# Ranking minibinder variants against ribose 5-phosphate isomerase B

The target was ribose 5-phosphate isomerase B from Chloroflexota.

Target sequence: MIVAIGNDPPGFEHKLHLVEMLKAKGFEIVDLGCHSTEPADYPDYAKLVGDGVASGQYDRGILICGTGQGMNIAANKINKVRAALCFDVLPAIMSRDHNDSNVLCMGAWTITKEHAERVSLSWLGGRFSGGVHSKRLDKITSLENEN

Starting binder sequence: DDDYLRPFRDRTPEEREELLAKRKRFLELQEKTMSENIREVYKKNFGDNPEMIAVAERRVAVAKADAKRQEKAFRENPEEFDGMDVDKTIEDFQ

Here is the predicted structure of the unmutated complex.
């Protein structure tokens, strides 16, 4: 499983923590930046991660900014990306199980690095249940096609 | 292991009770770690400001109330959560 991670300056330290932890757990990680706390615009990194997930270059994406809101909004503009903004474990699990999310968004100002670790592991370990959820996702895909 | 994929309704009464107990334990772990997260984030951002400590405690109270609502949902609508691997989730907290 190839996991891409992107961040803006507020998300930089959380990204470093997650990269180290996920590699130690055996994940293949692609760190797409940003690589410092110097000014940078979060949509650029949402695009790098989201385009790679949409094309199948990456199996999953993780995006971190201040609140996670901007990353989530930007990533969801990319067709085939289903970004979930999660502050806790249960929503992360259910976003995989019910919604087949392929990008996780988190806010560095709202959760600790240790909590981001728990949310990320729970999300990456999740499975999609299919069934009625597939029919609902088809309706979401139809919305993408209208644009 | 795919045992968690077996629907709640297909489990024996004993298996159902064990699953509900595990789901409750998961929610207790989640609430505890969320409460710790809230307090730590507020302390990092605002130090020992008494007004911000009070705000953090209000948020902790909300997190505790949310856990109670989630526990009720697990008991009353258990099939809505049939896809959740509760054993792996509990393990990830350790």
């Amino acid at each position: 499983m190839i996991v891409a991670i992107g961040n803006d300056p507020p998300g930089f330290e959380h990204k470093l923590h997650l990269v180290e932890m996920l590699k130690a757990k055996g994940f293949e990680i692609v760190d797409l930046g940003c690589h410092s706390t110097e000014p940078a615009d979060y949509p650029d990194y949402a695009k790098l991660v989201g385009d790679g997930v949409a094309s199948g270059q990456y199996d999953r994406g993780i995006l971190i900014c201040g609140t996670g809101q901007g990353m989530n909004i930007a990533a969801n503009k990319i067709n085939k990306v289903r970004a979930a903004l999660c502050f806790d474990v249960l929503p992360a699990i259910m976003s995989r199980d019910h919604n087949d999310s392929n990008v996780l968004c988190m806010g560095a100002w709202t959760i600790t690095k240790e909590h981001a670790e728990r949310v990320s592991l729970s999300w990456l370990g999740g499975r999609f249940s299919g069934g009625v959820h597939s029919k609902r996702l088809d309706k979401i895909t139809s919305l993408e096609n209208e644009n | 292991d795919d045992d968690y994929l077996r629907p709640f309704r297909d489990r024996t009464p004993e298996e159902r009770e064990e699953l509900l107990a595990k789901r409750k334990r998961f929610l207790e772990l989640q609430e505890k770690t969320m409460s710790e997260n809230i307090r730590e984030v507020y302390k990092k951002n605002f130090g020992d400001n008494p007004e911000m400590i009070a705000v953090a405690e209000r948020r902790v109270a909300v997190a505790k109330a949310d856990a109670k609502r989630q526990e009720k949902a697990f008991r009353e609508n258990p099939e809505e959560f049939d896809g959740m691997d509760v054993d792996k989730t509990i393990e990830d907290f350790q």

All structures, and every verdict on whether a mutation strengthened, weakened or maintained binding, came from computation rather than experiment.

## Phe93His

Phe93His, in the binder's third helix, decreased predicted affinity. Neither the starting design nor this mutant could be placed reliably on the target, so there were no contacts to explain the drop. The starting design remained the parent, the best design so far on which each new mutant was built.

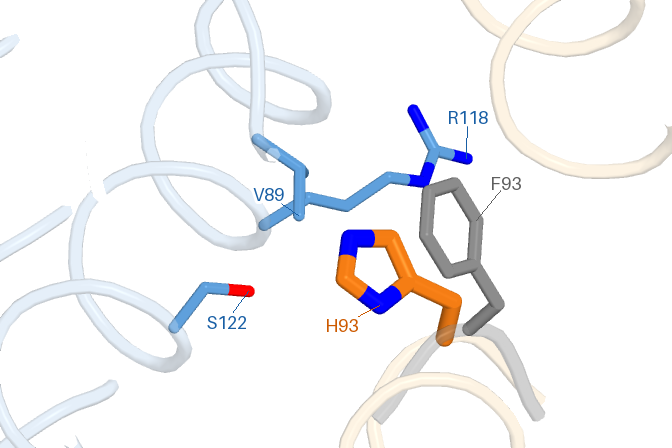
Phe93His, with the old side chain in gray, the new one in orange, and target Val89, Arg118 and Ser122 in blue. Here and below, any dashes link polar atoms that lie close in one sampled model; only those that persist from model to model count as bonds in the text.

## Asp92Ile

Asp92Ile, one position earlier in helix 3, gave a better predicted binder. The parent's placement had been uncertain, but the mutant settled with Ile92 against target Arg118 and Ser122. Although aspartate might seem the natural partner for arginine, the arginine side chain also has a hydrocarbon stem, which probably suited isoleucine. This mutant became the parent.

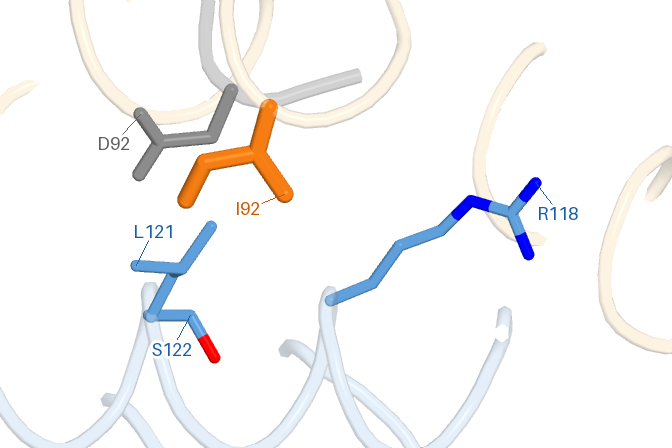
Asp92Ile with target Arg118, Leu121 and Ser122.

## Phe81Tyr

Predicted affinity increased with Phe81Tyr, in the binder loop before helix 3, and the mutation was kept. Both rings lay against target Met94, a favorable pairing of aromatic and sulfur-containing side chains. Elsewhere, binder Gln30 gained a hydrogen bond to the backbone of target Val89, so the benefit may have come from a small shift in how the binder sat.

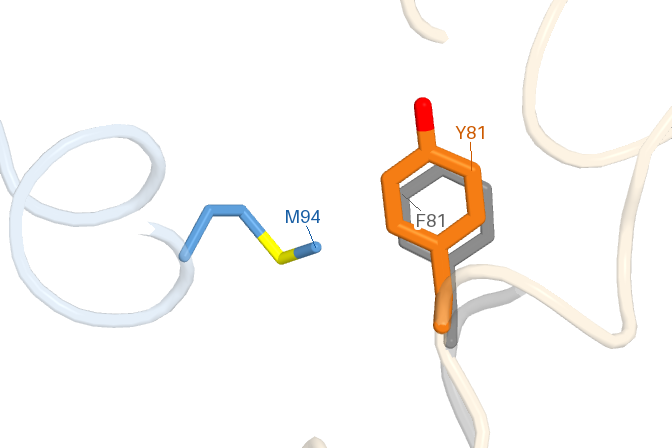
Phe81Tyr with target Met94.

## Gln70Asp

Gln70Asp, in helix 2, made the design more likely to bind, by the model, and was carried forward. Glutamine and aspartate both rested against target Leu90. A carboxylate has no obvious advantage beside leucine, and the contacts did not explain the gain.

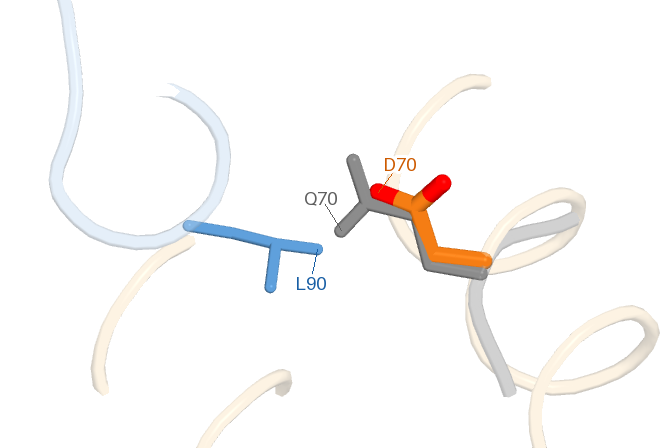
Gln70Asp with target Leu90.

## Leu5Asp + Phe93Asp

The double mutant Leu5Asp + Phe93Asp was a far poorer predicted binder and was discarded. In the parent, Leu5 in the N-terminal loop lay against target Arg127, and Phe93 in helix 3 met target Val89 and Arg118. With both aspartates, the model no longer found a dependable binding arrangement. Nearby arginines apparently could not compensate for the lost nonpolar surface, though the damage could not be assigned to either mutation alone.

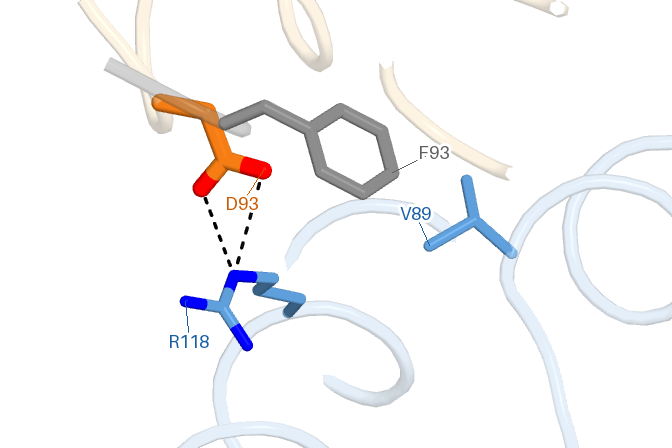
The Phe93Asp mutation with target Val89 and Arg118.

## Thr89Asn

Thr89Asn, in the binder's helix 3, left predicted affinity about the same. Asparagine leaned on target Ile93 just as threonine had, suggesting that either small polar side chain could supply this contact. The parent was retained.

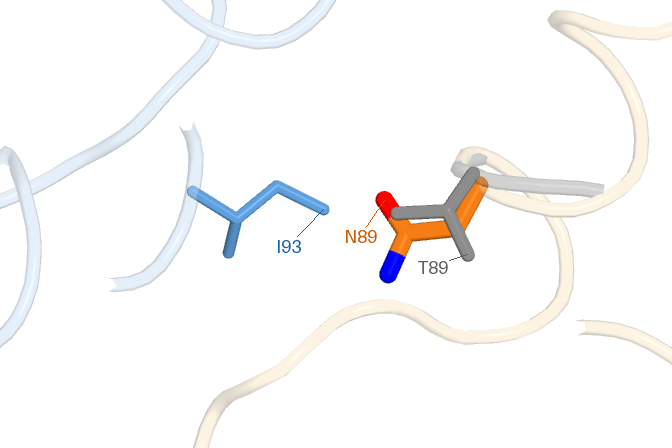
Thr89Asn with target Ile93.

## Gln30Lys

With Gln30Lys in helix 1, predicted affinity decreased sharply. Gln30 had contacted target Asp88 and hydrogen-bonded to the backbone of target Val89 and Leu90. Lysine touched Asp88 and Leu90 and formed a salt bridge with Asp88, while binder Phe26 picked up target Ile93, but the backbone hydrogen bonds were gone. An amide matched to the target's main chain was probably worth more than the new charge pair. Gln30 stayed.

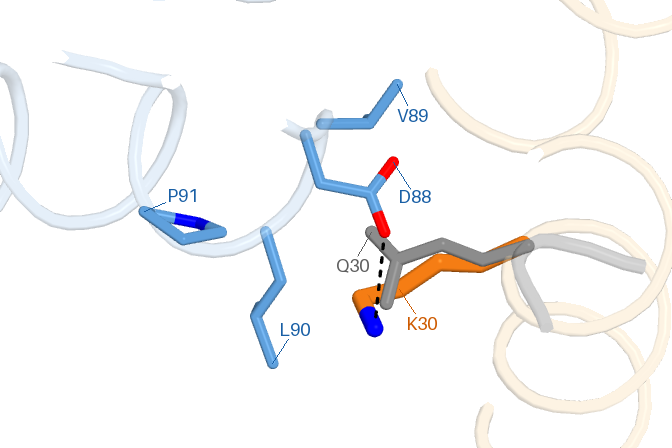
Gln30Lys with target Asp88, Val89, Leu90 and Pro91.

## Leu27Met

Leu27Met, also in helix 1, was neither a better nor a poorer predicted binder. Leucine only grazed target Leu90, whereas the longer methionine made fuller contact. That may have added little because other binder residues already covered Leu90. The mutation was not adopted.

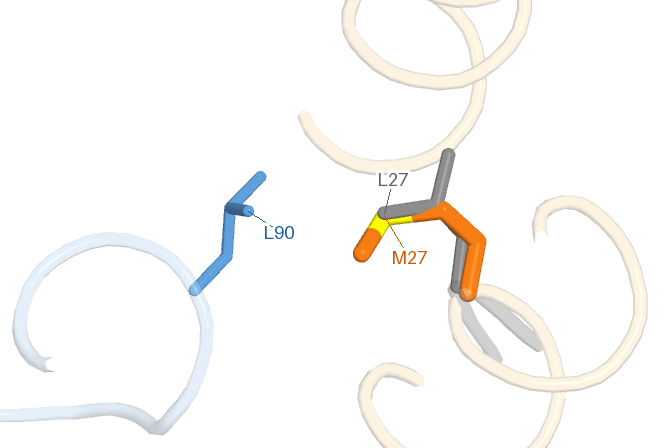
Leu27Met with target Leu90.

## Thr89Asn + Phe93Leu

Combining Thr89Asn + Phe93Leu in helix 3 increased predicted affinity, and the double mutant became the parent. Asn89 preserved the contact with target Ile93 and added a hydrogen bond to target Ser122. Leu93 only brushed target Val89 and Arg118, where phenylalanine had sat more closely. In helix 1, binder Phe26 gained contact with target Ile93, while binder Met34 and Val41 lost target His115 and Thr110, respectively.

Thr89Asn alone had made no difference to the same parent, so the gain required Phe93Leu, either by itself or in cooperation with Asn89. The smaller leucine may have let the helix settle enough for asparagine to reach Ser122, but Phe93Leu was never tested alone.

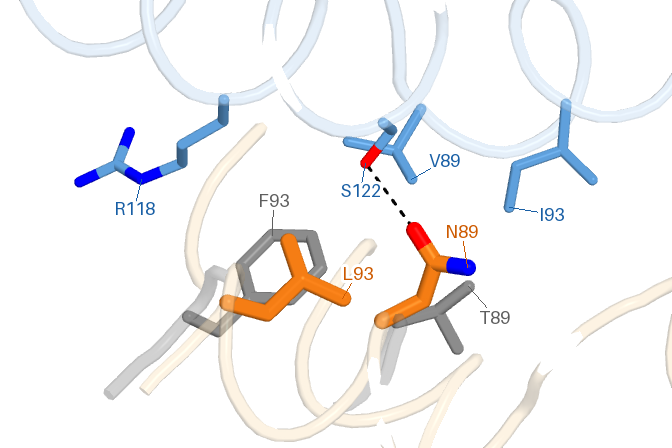
Thr89Asn + Phe93Leu with target Val89, Ile93, Arg118 and Ser122.

## Glu80His

By the model, the loop mutant Glu80His was about as likely to bind as the parent, which was kept. Both residues hydrogen-bonded to target His98 through their own backbone, which may explain the tolerance for a different side chain. Histidine also lay against His98, and binder Met34 regained target His115, without a clear benefit.

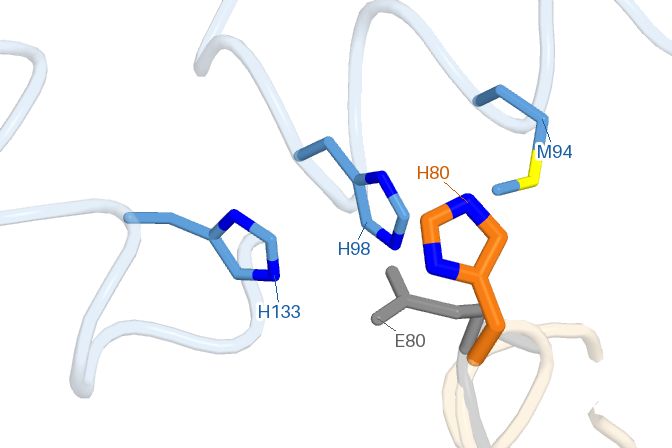
Glu80His with target Met94, His98 and His133.

## Val41Phe

Val41Phe, in helix 1, produced a much poorer predicted binder and was dropped. Valine had fitted against target Ile111, while phenylalanine contacted target Trp109 instead. The ring was probably too bulky for valine's place beside this target loop, and finding an aromatic neighbor did not make up for it.

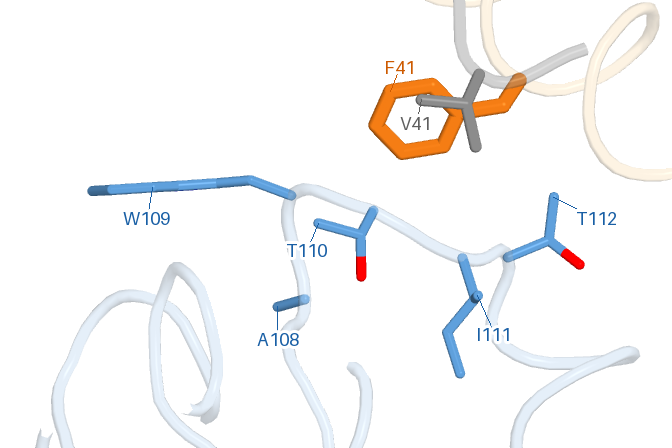
Val41Phe with target Ala108, Trp109, Thr110, Ile111 and Thr112.

## Pro7Arg + Lys88Ala

Predicted affinity held roughly steady with Pro7Arg + Lys88Ala. Neither proline nor arginine at position 7, in the N-terminal loop, made lasting contact with the target. In helix 3, binder Lys88 had only skimmed target Gly125, and alanine lost even that. Both positions appeared peripheral, and neither mutation was carried forward.

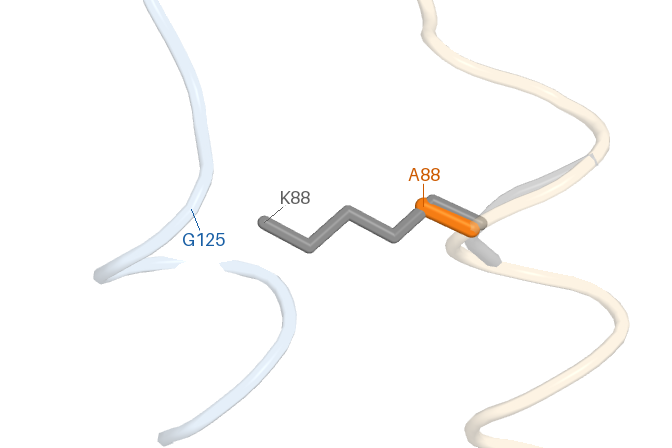
The Lys88Ala mutation with target Gly125.

## Asn45Ile

Asn45Ile, in helix 1, made binding less likely in the model, so the parent stood. Both side chains made only glancing contact with target Trp109, and binder Met34 recovered its contact with target His115. These contacts did not account for the loss, though isoleucine may have added nonpolar surface with little opportunity to bury it.

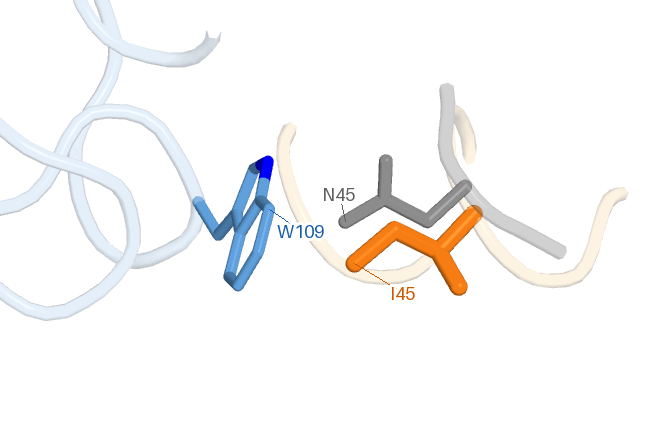
Asn45Ile with target Trp109.

## Tyr4Arg

Tyr4Arg, in the N-terminal loop, had little effect on predicted affinity and was not kept. Tyrosine had lightly touched target Arg127, while arginine had no consistent partner. The original contact was presumably too marginal to be missed.

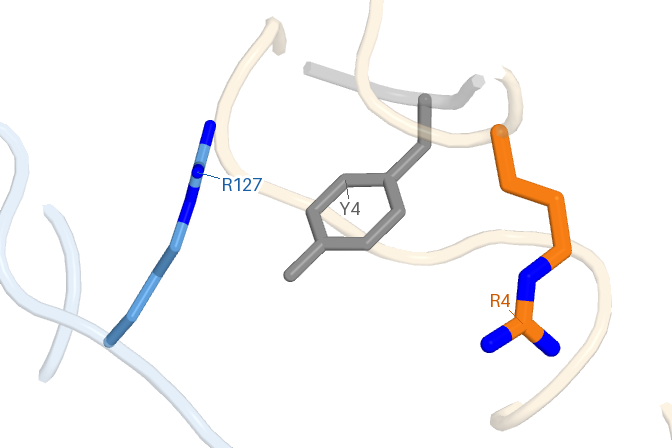
Tyr4Arg with target Arg127.

## Phe74His

Phe74His, in helix 2, caused a large decrease in predicted affinity. Phenylalanine had sat firmly against target Leu90, which the smaller, more polar histidine scarcely reached. This suggested that Leu90 needed substantial hydrophobic cover from this position, so Phe74 remained.

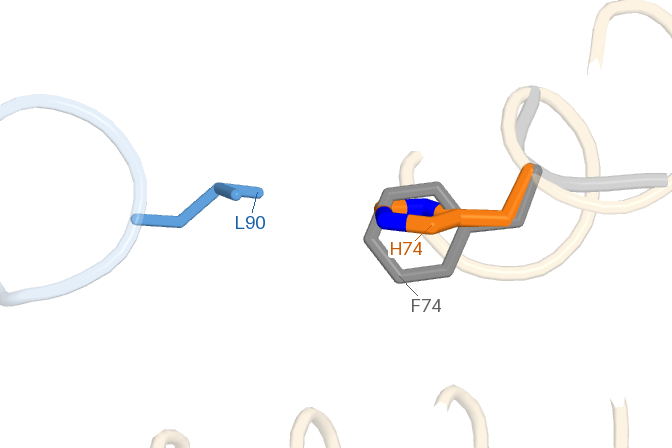
Phe74His with target Leu90.

## Met84Trp

Met84Trp, in the loop before helix 3, was a comparable predicted binder to the parent. Methionine had contacted target Ile93, and tryptophan spanned both Ile93 and Met94, while binder Val41 regained target Thr110. There seemed to be room for a large ring but no advantage in having one, and Met84 was retained.

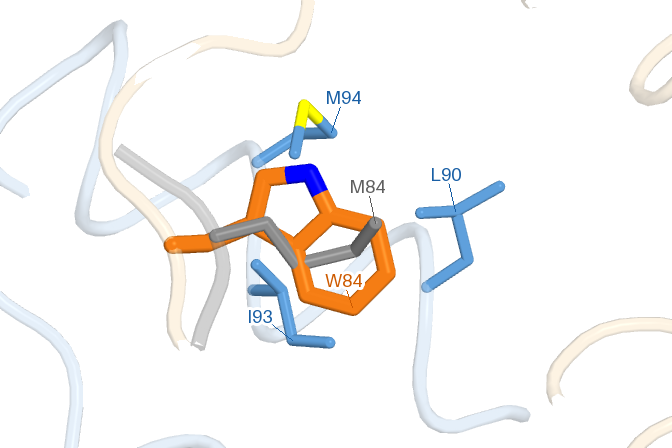
Met84Trp with target Leu90, Ile93 and Met94.

## The final design and what the target favors

The best design overall carried Gln70Asp + Phe81Tyr + Thr89Asn + Asp92Ile + Phe93Leu. It was a far better predicted binder than the starting design, and its interface was modelled with confidence.

Final binder sequence: DDDYLRPFRDRTPEEREELLAKRKRFLELQEKTMSENIREVYKKNFGDNPEMIAVAERRVAVAKADAKRDEKAFRENPEEYDGMDVDKNIEILQ

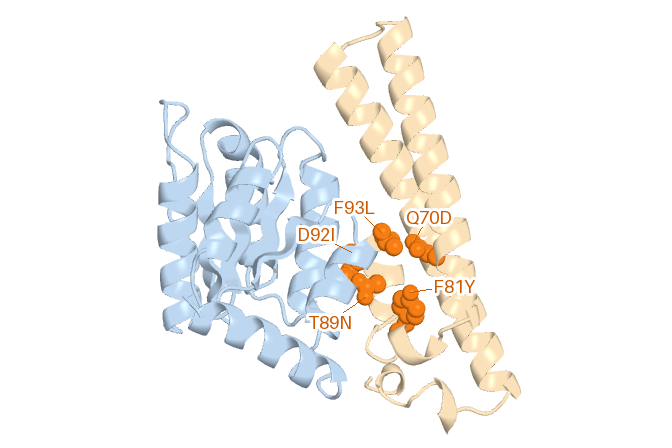
The final complex, with the target in pale blue, the binder in pale orange, and side chains that differ from the start as orange spheres.

The predictions favored hydrophobic cover over the helical target patch of Val89, Leu90, Ile93 and Met94, supplied by binder Phe26, Phe74, Tyr81 and Met84. Phenylalanine was strongly preferred to histidine at position 74, and aspartate to glutamine at position 70, the latter for unclear reasons. Compact aliphatic side chains suited the neighboring sites: binder Val41 against target Ile111, and binder Ile92 against target Arg118, Leu121 and Ser122.

The favored polar contacts came largely from neutral amides. Binder Gln30 hydrogen-bonded to the backbone of target Val89 and Leu90, and binder Asn89 reached target Ser122 when accompanied by Leu93. Binder Asn37 also hydrogen-bonded to target Thr112, although that position was never varied.

Extra contact at binder positions 27, 80 and 84 brought no predicted benefit. The predictions argued against trading the Gln30 hydrogen bonds for a salt bridge, placing a bulky ring at position 41 or isoleucine at 45, using histidine at 74 or 93, and putting aspartates at 5 and 93 together, even with target arginines close by.